Designing a minibinder against a DjlA N-terminal domain

This mostly helical site mixes acidic, basic and oily side chains, so a binder has to cover nonpolar surface without burying charges that lack partners. The target was a co-chaperone DjlA N-terminal domain-containing protein from a Marinimicrobia bacterium.

Target sequence: MNKRKDSKEIILSSACLLLSIANADENIDKTELKIIDDIIKDFFNLNEYESDDIIKEAKHDLKKSTDYFSYGSVLNQHFSLADKIDFISCIFEVAYSDGEYHYMEEHMIKKIAHMLHIENKDLVNVKMDIKRLFNLD

Starting binder, 65 residues: RLRAEFREQLLELLDQFEEARRAGDDARARRVVEQIERLAEYFERKRVPLEAYRESIEKLRRLVQ

Here is the predicted structure of the unmutated complex.
């Protein structure tokens, strides 16, 4: 049986992208950080200490660089299609955390989906699944 | 992983909600919203915070009242 083990590089790249979405308007509140923390723990099966360390390191890395391509490339290399779809759904959760869908976040989400090579057919299934936070079309 | 399970089940219920609304079946639409609310409670008890969905679920409740 192959239990997938995520390298720190993969987990860190994921956290950086999630934080980048939250930081799209240059304000990351504690609610967004809590959501990202919960996502990382659920996605990578991390305990609270591991997730806290990853988020601290990701914040530090983002201060030094905002090369989203680099983060996306790491994920694209290692994520299965199912992982990519699950991850982009998590990106939507962060983007919708304040109940609003902002142009800046939509633009970044499209870039991330493109970097992960998510085809339109797979994106339609995921997009319809969230149904724009129940506007139902 | 648990968030993915929630999303999958939520979307089935949203499909049922849309169907009930198209059919004009208000009682069924109301029951589906109740199922969505209980689904959210279930996952929140499993420590899956669903803050991104909370306001949207409340809006559905208002639509069927």
């Amino acid at each position: 049986m192959n239990k997938r083990k995520d390298s720190k590089e993969i987990i860190l790249s994921s956290a950086c992208l999630l934080l980048s979405i939250a930081n799209a308007d240059e304000n990351i509140d504690k609610t967004e950080l809590k959501i990202i923390d919960d996502i990382i723990k659920d996605f990578f099966n991390l305990n609270e200490y591991e997730s806290d360390d990853i988020i601290k390191e990701a914040k530090h890395d983002l201060k030094k660089s905002t090369d989203y391509f680099s983060y996306g490339s790491v994920l694209n290399q290692h994520f299965s299609l199912a992982d990519k779809i699950d991850f982009i759904s998590c990106i939507f959760e962060v983007a919708y955390s304040d109940g609003e869908y902002h142009y800046m976040e939509e633009h970044m989400i499209k870039k991330i989906a493109h970097m992960l090579h998510i085809e339109n057919k797979d994106l339609v299934n995921v997009k319809m699944d969230i149904k724009r936070l129940f506007n139902l079309d | 992983r648990l968030r993915a399970e929630f999303r999958e089940q939520l979307l089935e219920l949203l499909d049922q909600f849309e169907e009930a609304r198209r059919a004009g079946d208000d009682a069924r639409a109301r029951r589906v919203v109740e199922q969505i609310e209980r689904l959210a409670e279930y996952f929140e008890r499993k420590r899956v915070p669903l803050e991104a969905y909370r306001e949207s679920i409340e809006k559905l409740r208002r639509l069927v009242q």

All structures and binding outcomes here were computed, and none was measured. Mutations always refer to the binder, and each mutant was compared with the working design, the best one so far.

1. L14M changed a helix 1 leucine in the starting binder, which had no reliable pose from which to read contacts. Predicted affinity increased greatly, and this became the working design. Met14 lay against target Arg132 and Leu133. Its flexible chain may have helped the helix settle, though the contacts don't explain so large a gain.

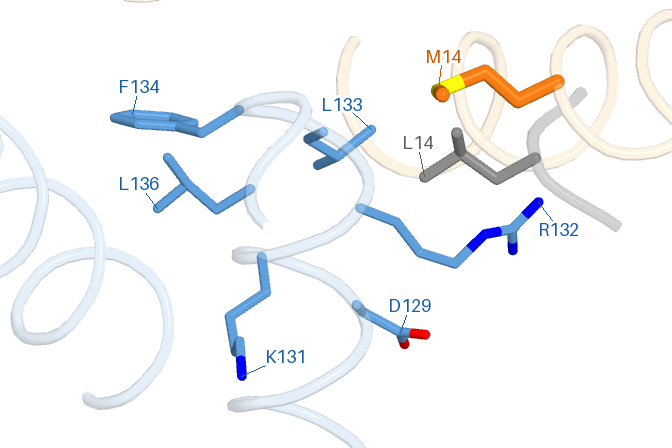
L14M near target Arg132 and Leu133, with the old side chain gray, the new one orange and target residues blue. Only one of the repeated predictions is pictured each time, with dashes for its possible hydrogen bonds; a bond that most other predictions lack is treated as absent in the text.

2. A52Q lengthened a helix 3 residue that touched target Ile35 and Phe134. The mutation was predicted to be advantageous and was kept. Gln52 retained both contacts, while binder Ser56 gained a hydrogen bond to the Phe134 backbone, suggesting a better-seated helix.

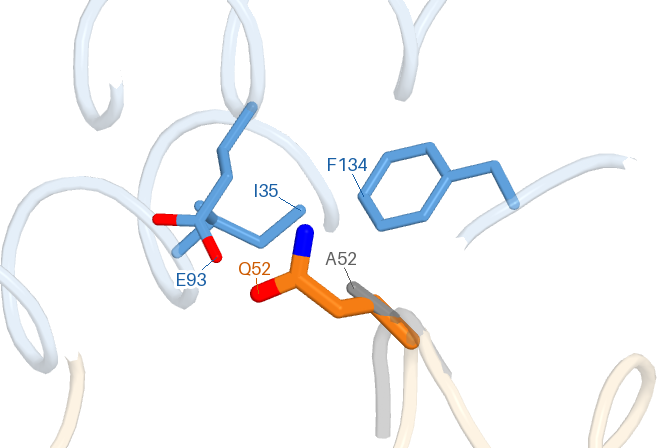
A52Q with target Ile35, Glu93 and Phe134.

3. R1Y+L10K+K59A altered three sites. Arg1 had contacted target Phe43 and paired with Asp83, Leu10 had rested on Leu133, and Lys59 had grazed Asn135. Predicted affinity fell sharply, and the mutant was dropped. No dependable pose remained. Placing a charge against Leu133 may have hurt, but no mutation was isolated.

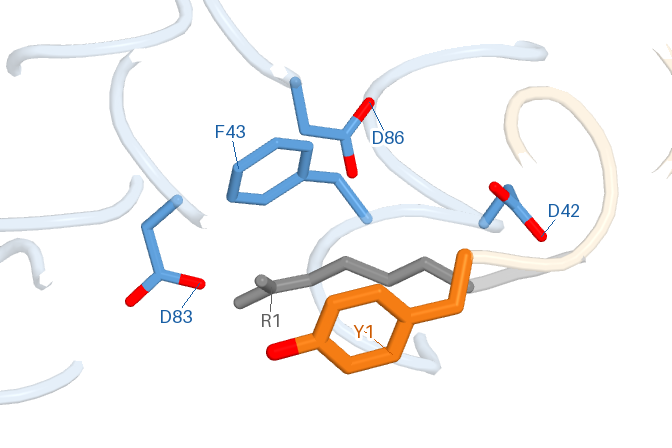
R1Y laid onto the earlier pose, near target Phe43 and Asp83.

4. Y53R replaced a helix 3 ring that hydrogen-bonded to target Glu93 and covered Leu133 and Phe134. This was a far poorer predicted binder, with no convincing pose, and was discarded. Despite the nearby acids, a long cation probably suited this partly oily spot badly.

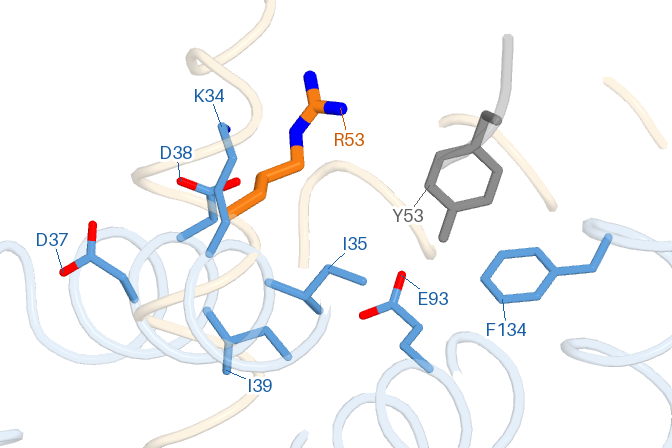
Y53R laid onto the earlier pose, near target Glu93 and Phe134.

5. L2I+A4L+P49T changed Leu2, whose backbone bonded to target Asp42, Ala4, which brushed Asp86, and the loop residue Pro49, which touched Asp38. The set was predicted to be tolerated, without gain, and was not kept. The first two contacts persisted, while Thr49 added Lys34 and a backbone hydrogen bond to Asp38. Gains and losses elsewhere may have cancelled.

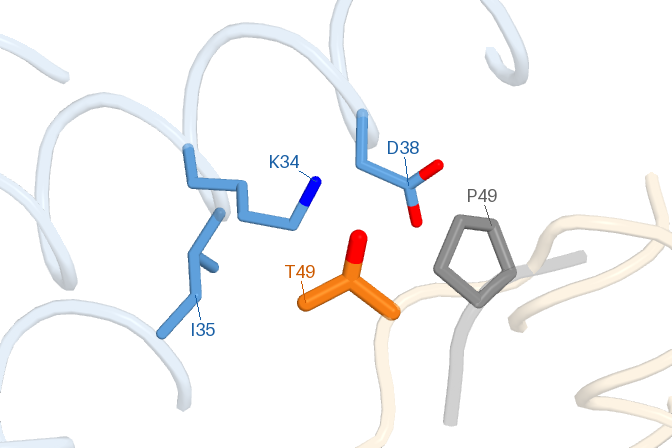
P49T with target Lys34, Ile35 and Asp38.

6. L10H put an imidazole where helix 1 met target Leu133. It was expected to enhance affinity and was carried forward. His10 still touched Leu133, binder Arg7 reached target Ser89, and binder Tyr53 settled against Glu93, although Met14 loosened. A polar ring may suit the edge of this oily patch.

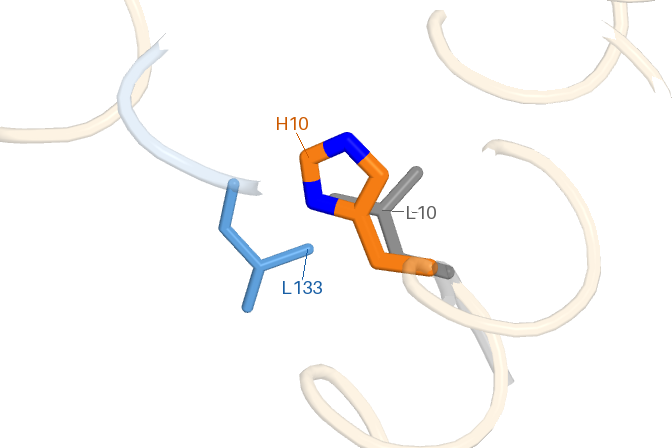
L10H beside target Leu133.

7. S56G removed a helix 3 side chain that hydrogen-bonded to the target's Leu133 backbone and touched Phe134 and Asn135. It was predicted to be severely damaging and was rejected. The model no longer placed the binder reliably. In this design, the hydroxyl or serine's greater rigidity may have steadied the helix.

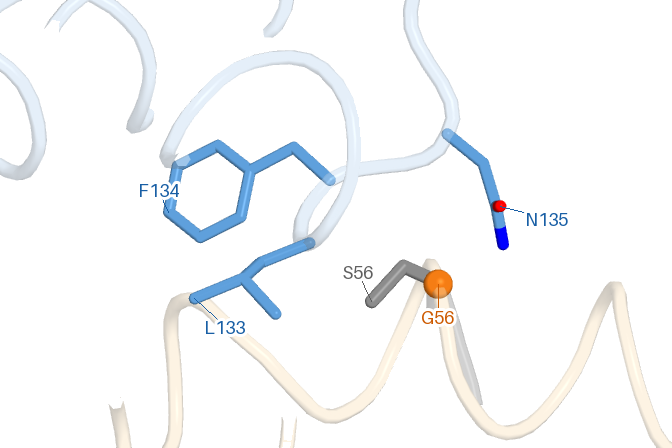
S56G laid onto the earlier pose, near target Leu133, Phe134 and Asn135.

8. R7K exchanged a helix 1 arginine that formed salt bridges with target Asp86 and Glu93 and touched Ser89 and Leu133. Predicted affinity was about unchanged, so Arg7 stayed. Lys7 lost Asp86 but kept Glu93 and Leu133 and hydrogen-bonded to Ser89. Another long cation apparently sufficed.

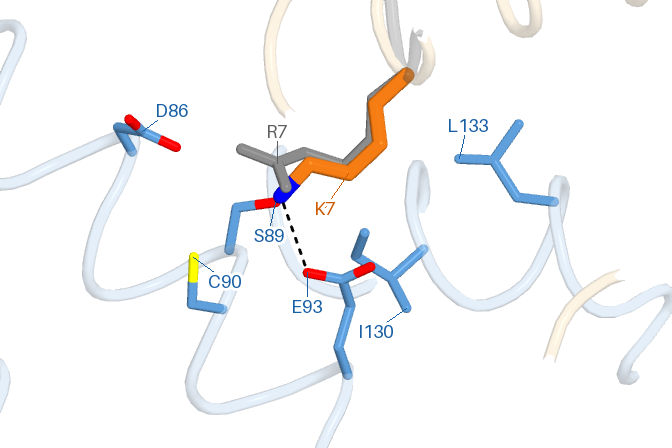
R7K with target Asp86, Ser89, Glu93 and Leu133.

9. R1H+R7E+E18F+L60I changed three charged residues and a leucine. Arg1 had paired with target Asp83, Arg7 with Asp86 and Glu93, and Glu18 with Arg132, while Leu60 touched Asn135. Predicted affinity decreased steeply, and the set was abandoned. No trustworthy pose emerged. Glu7 facing two acids was a likely cause, though the other mutations could have contributed.

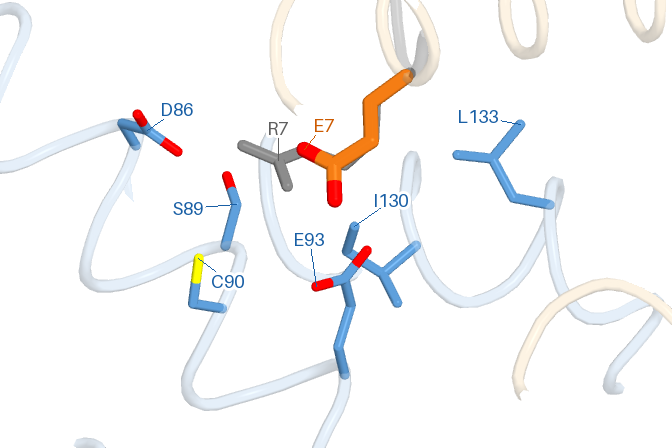
R7E laid onto the earlier pose, near target Asp86 and Glu93.

10. R1G+M14L+R38A+L60Q replaced Arg1, on target Phe43 and Asp83, Met14, now only skimming Arg132, Leu133 and Asn135, Arg38, which had no steady partner, and Leu60, on Asn135. This poorer predicted binder was set aside. Leu14 rested on Arg132 and Leu133, but Gly1 only brushed the target, Ala38 and Gln60 made no lasting contact, and binder Tyr53 stopped packing against Glu93. The losses may have outweighed the gains.

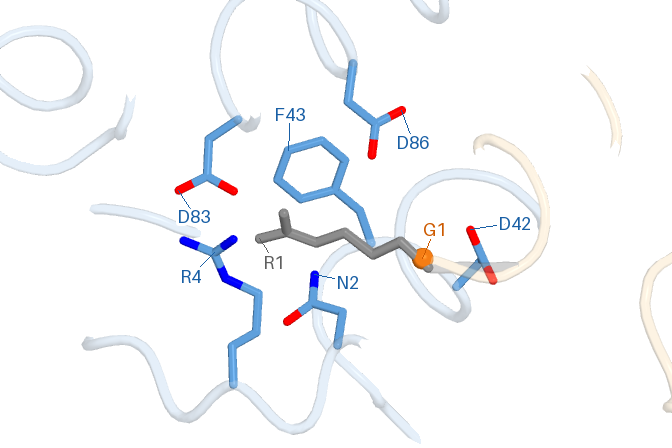
R1G near target Asp42, Phe43, Asp83 and Asp86.

11. R1Y+L2A+R3H rewrote the N-terminus. Arg1 had held target Phe43 and Asp83, Leu2 had bonded to Asp42, and Arg3 had contacted Ile39 and Asp42 and paired with Glu93. The set was expected to reduce affinity greatly and was not adopted. Tyr1 bonded to target Arg4 and Asp6, Ala2 lost contact, and His3 only touched Asp42. Losing two salt bridges and the backbone bonds to Asp42 probably mattered.

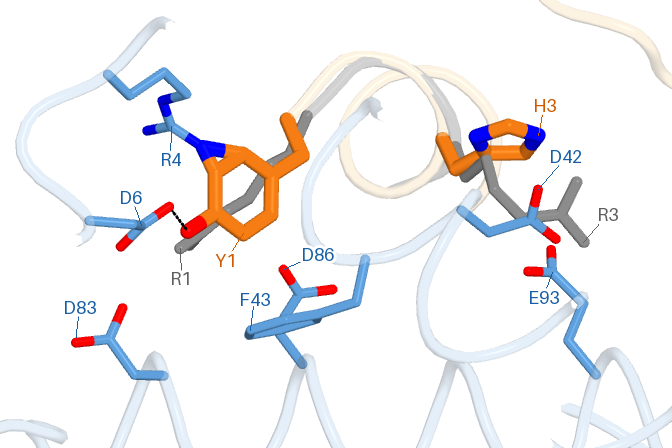
R1Y and R3H near target Arg4, Asp6, Asp42 and Glu93.

12. M14L+E41D+P49Y changed the loosely engaged Met14, Glu41 in helix 2, which had no steady partner, and Pro49 on target Asp38. Predicted affinity increased, giving a new working design. Tyr49 spread across Lys34, Ile35 and Asp38, bonding to Asp38 through its backbone. Leu14 met Arg132 and Leu133, Asp41 stayed unengaged, and binder Arg3 gained a salt bridge to Asp38. Broader packing plausibly helped, though the credit could not be divided.

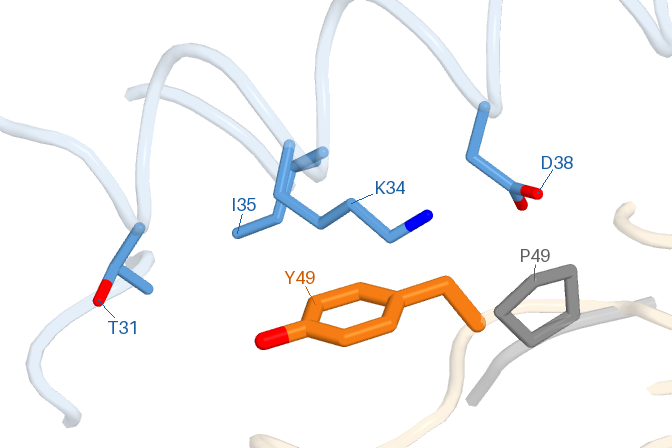
P49Y with target Thr31, Lys34, Ile35 and Asp38.

13. Y49D put an acid in place of the ring on target Lys34, Ile35 and Asp38. It was predicted to be very damaging, and Tyr49 was retained. The pose became unreliable. Since proline and threonine had both been accommodated, repulsion from Asp38 was a likelier cause than small size.

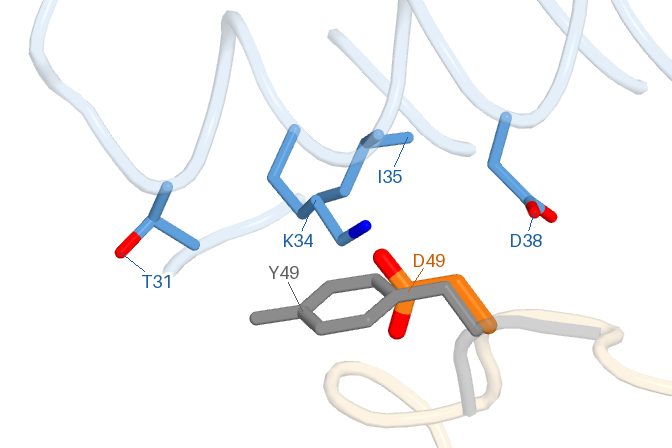
Y49D laid onto the earlier pose, near target Lys34, Ile35 and Asp38.

14. L2A+A23G+Y49N+Q52S shrank four residues. Leu2 had bonded to target Asp42, Ala23 had no steady contact, Tyr49 had covered Lys34, Ile35 and Asp38, and Gln52 had engaged Phe134 and the Glu93 backbone. The result was a much poorer predicted binder and was discarded. It docked differently, and of the four only Ser52 touched the target, at Lys34. Several anchors had probably weakened together.

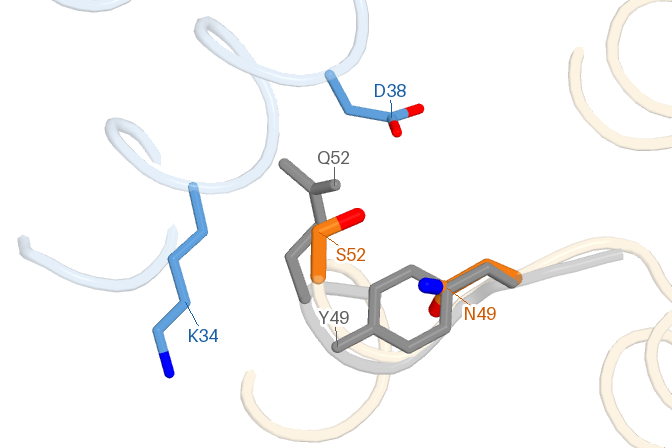
Q52S and Y49N near target Lys34 and Asp38, with the old binder laid onto the new pose.

15. Q52N shortened the amide that touched target Phe134 and bonded to the Glu93 backbone. This was predicted to be tolerated but no better, so Gln52 remained. Asn52 contacted Ile35 and Phe134 and hydrogen-bonded to Glu93, suggesting that either amide could serve.

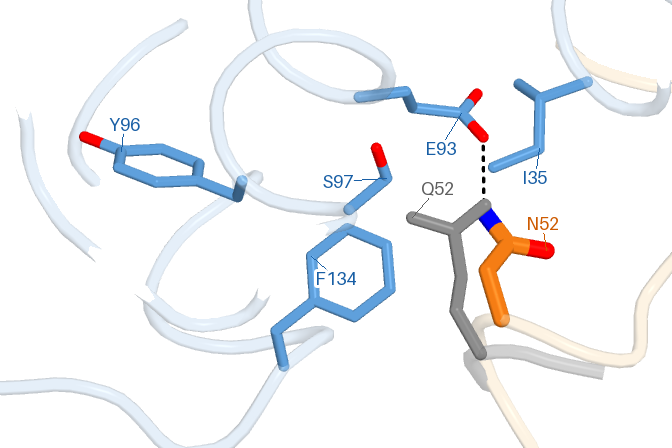
Q52N with target Ile35, Glu93 and Phe134.

16. R7S removed the cation that bridged target Asp86 and Glu93 and lay on Leu133. Predicted affinity dropped heavily, and the mutation was rejected. No credible pose was found. Given that lysine had been tolerated, serine probably lacked the necessary charge and reach.

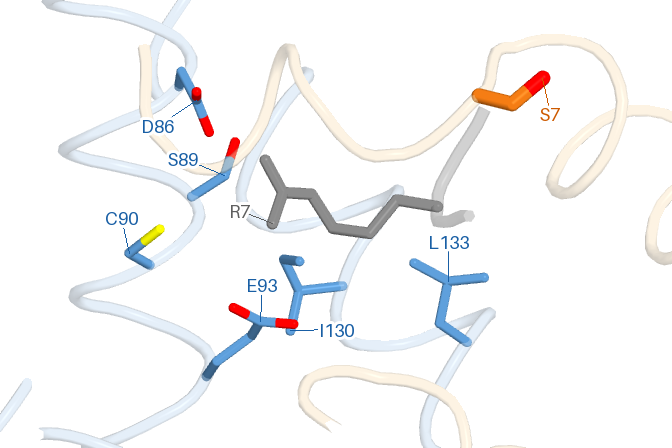
R7S laid onto the earlier pose, near target Asp86, Glu93 and Leu133.

17. R1G+R47G+S56G+L60N changed both ends of the binder. Arg1 had touched target Phe43 and paired with Asp83 and Asp86, but sat near the like-charged Arg4. Arg47 had grazed Asp38, Ser56 had engaged Leu133 and Phe134, and Leu60 now lacked a partner. The combination was predicted to be advantageous and became the working design. Gly1 and Gly47 made only glancing contacts, while Asn60, Lys59 and the Gly56 backbone all hydrogen-bonded to target Asn135. That network, and relief of the repulsion, may explain why S56G was accommodated here after failing alone.

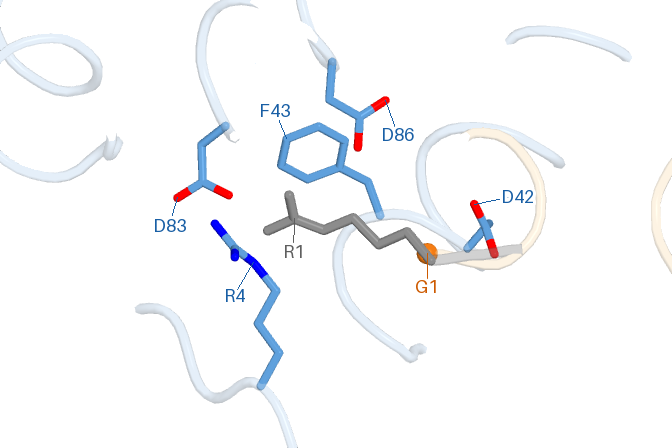
R1G near target Arg4, Asp42, Asp83 and Asp86.

18. Y53Q replaced the ring that bonded to target Glu93 and lay against it, Leu133 and Phe134. Predicted affinity held roughly steady, and Tyr53 was left in place. Gln53 touched only Phe134. The ring therefore seemed dispensable at this stage, hinting that arginine's earlier failure owed more to its charge or length.

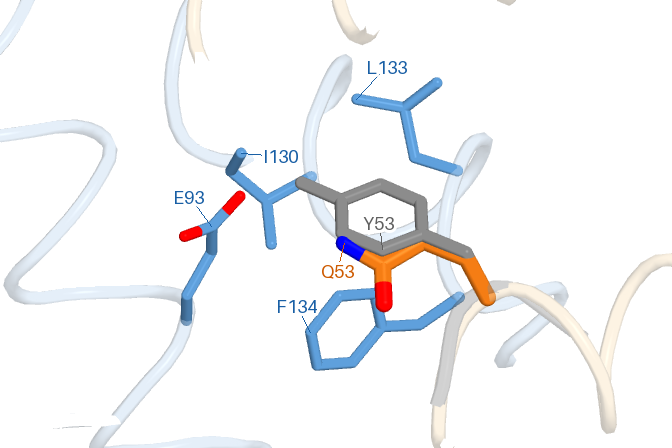
Y53Q with target Glu93, Leu133 and Phe134.

Mutant 17 was the best overall, a far better predicted binder than the start, with a confidently modelled interface.

Final binder: GLRAEFREQHLELLDQFEEARRAGDDARARRVVEQIERLADYFERKGVYLEQYREGIEKNRRLVQ

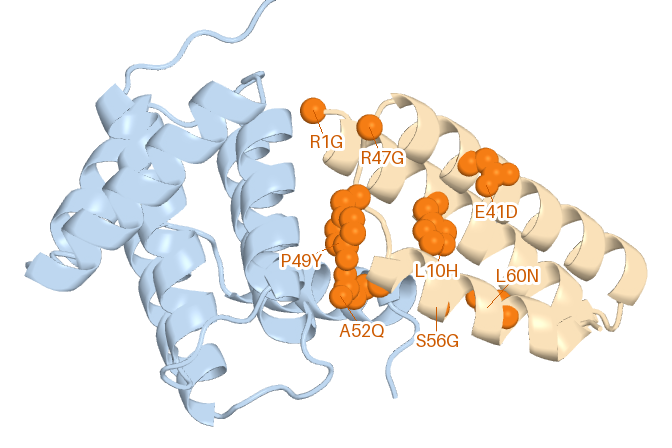
The final complex, with the target pale blue, the binder pale orange and side chains that differ from the start as orange spheres.

The predictions favored long cations facing the target's acids: Arg or Lys at binder position 7, by Asp86 and Glu93, and probably Arg3, by Asp38 and Glu93. Binder His10, Leu11 and Leu14 covered target Leu133, while Asp15 and Glu18 paired with Arg132, although those two acids were never tested alone.

On the other side, the models favored an uncharged residue at binder position 49 against target Lys34, Ile35 and Asp38, with Tyr in the best design. They also favored an amide at 52 and Tyr or Gln at 53 against Phe134, and hydrogen bonds from positions 56, 59 and 60 to Asn135. They argued against a short or acidic residue at 7, Asp at 49, Arg at 53, and Gly at 56 without accompanying changes.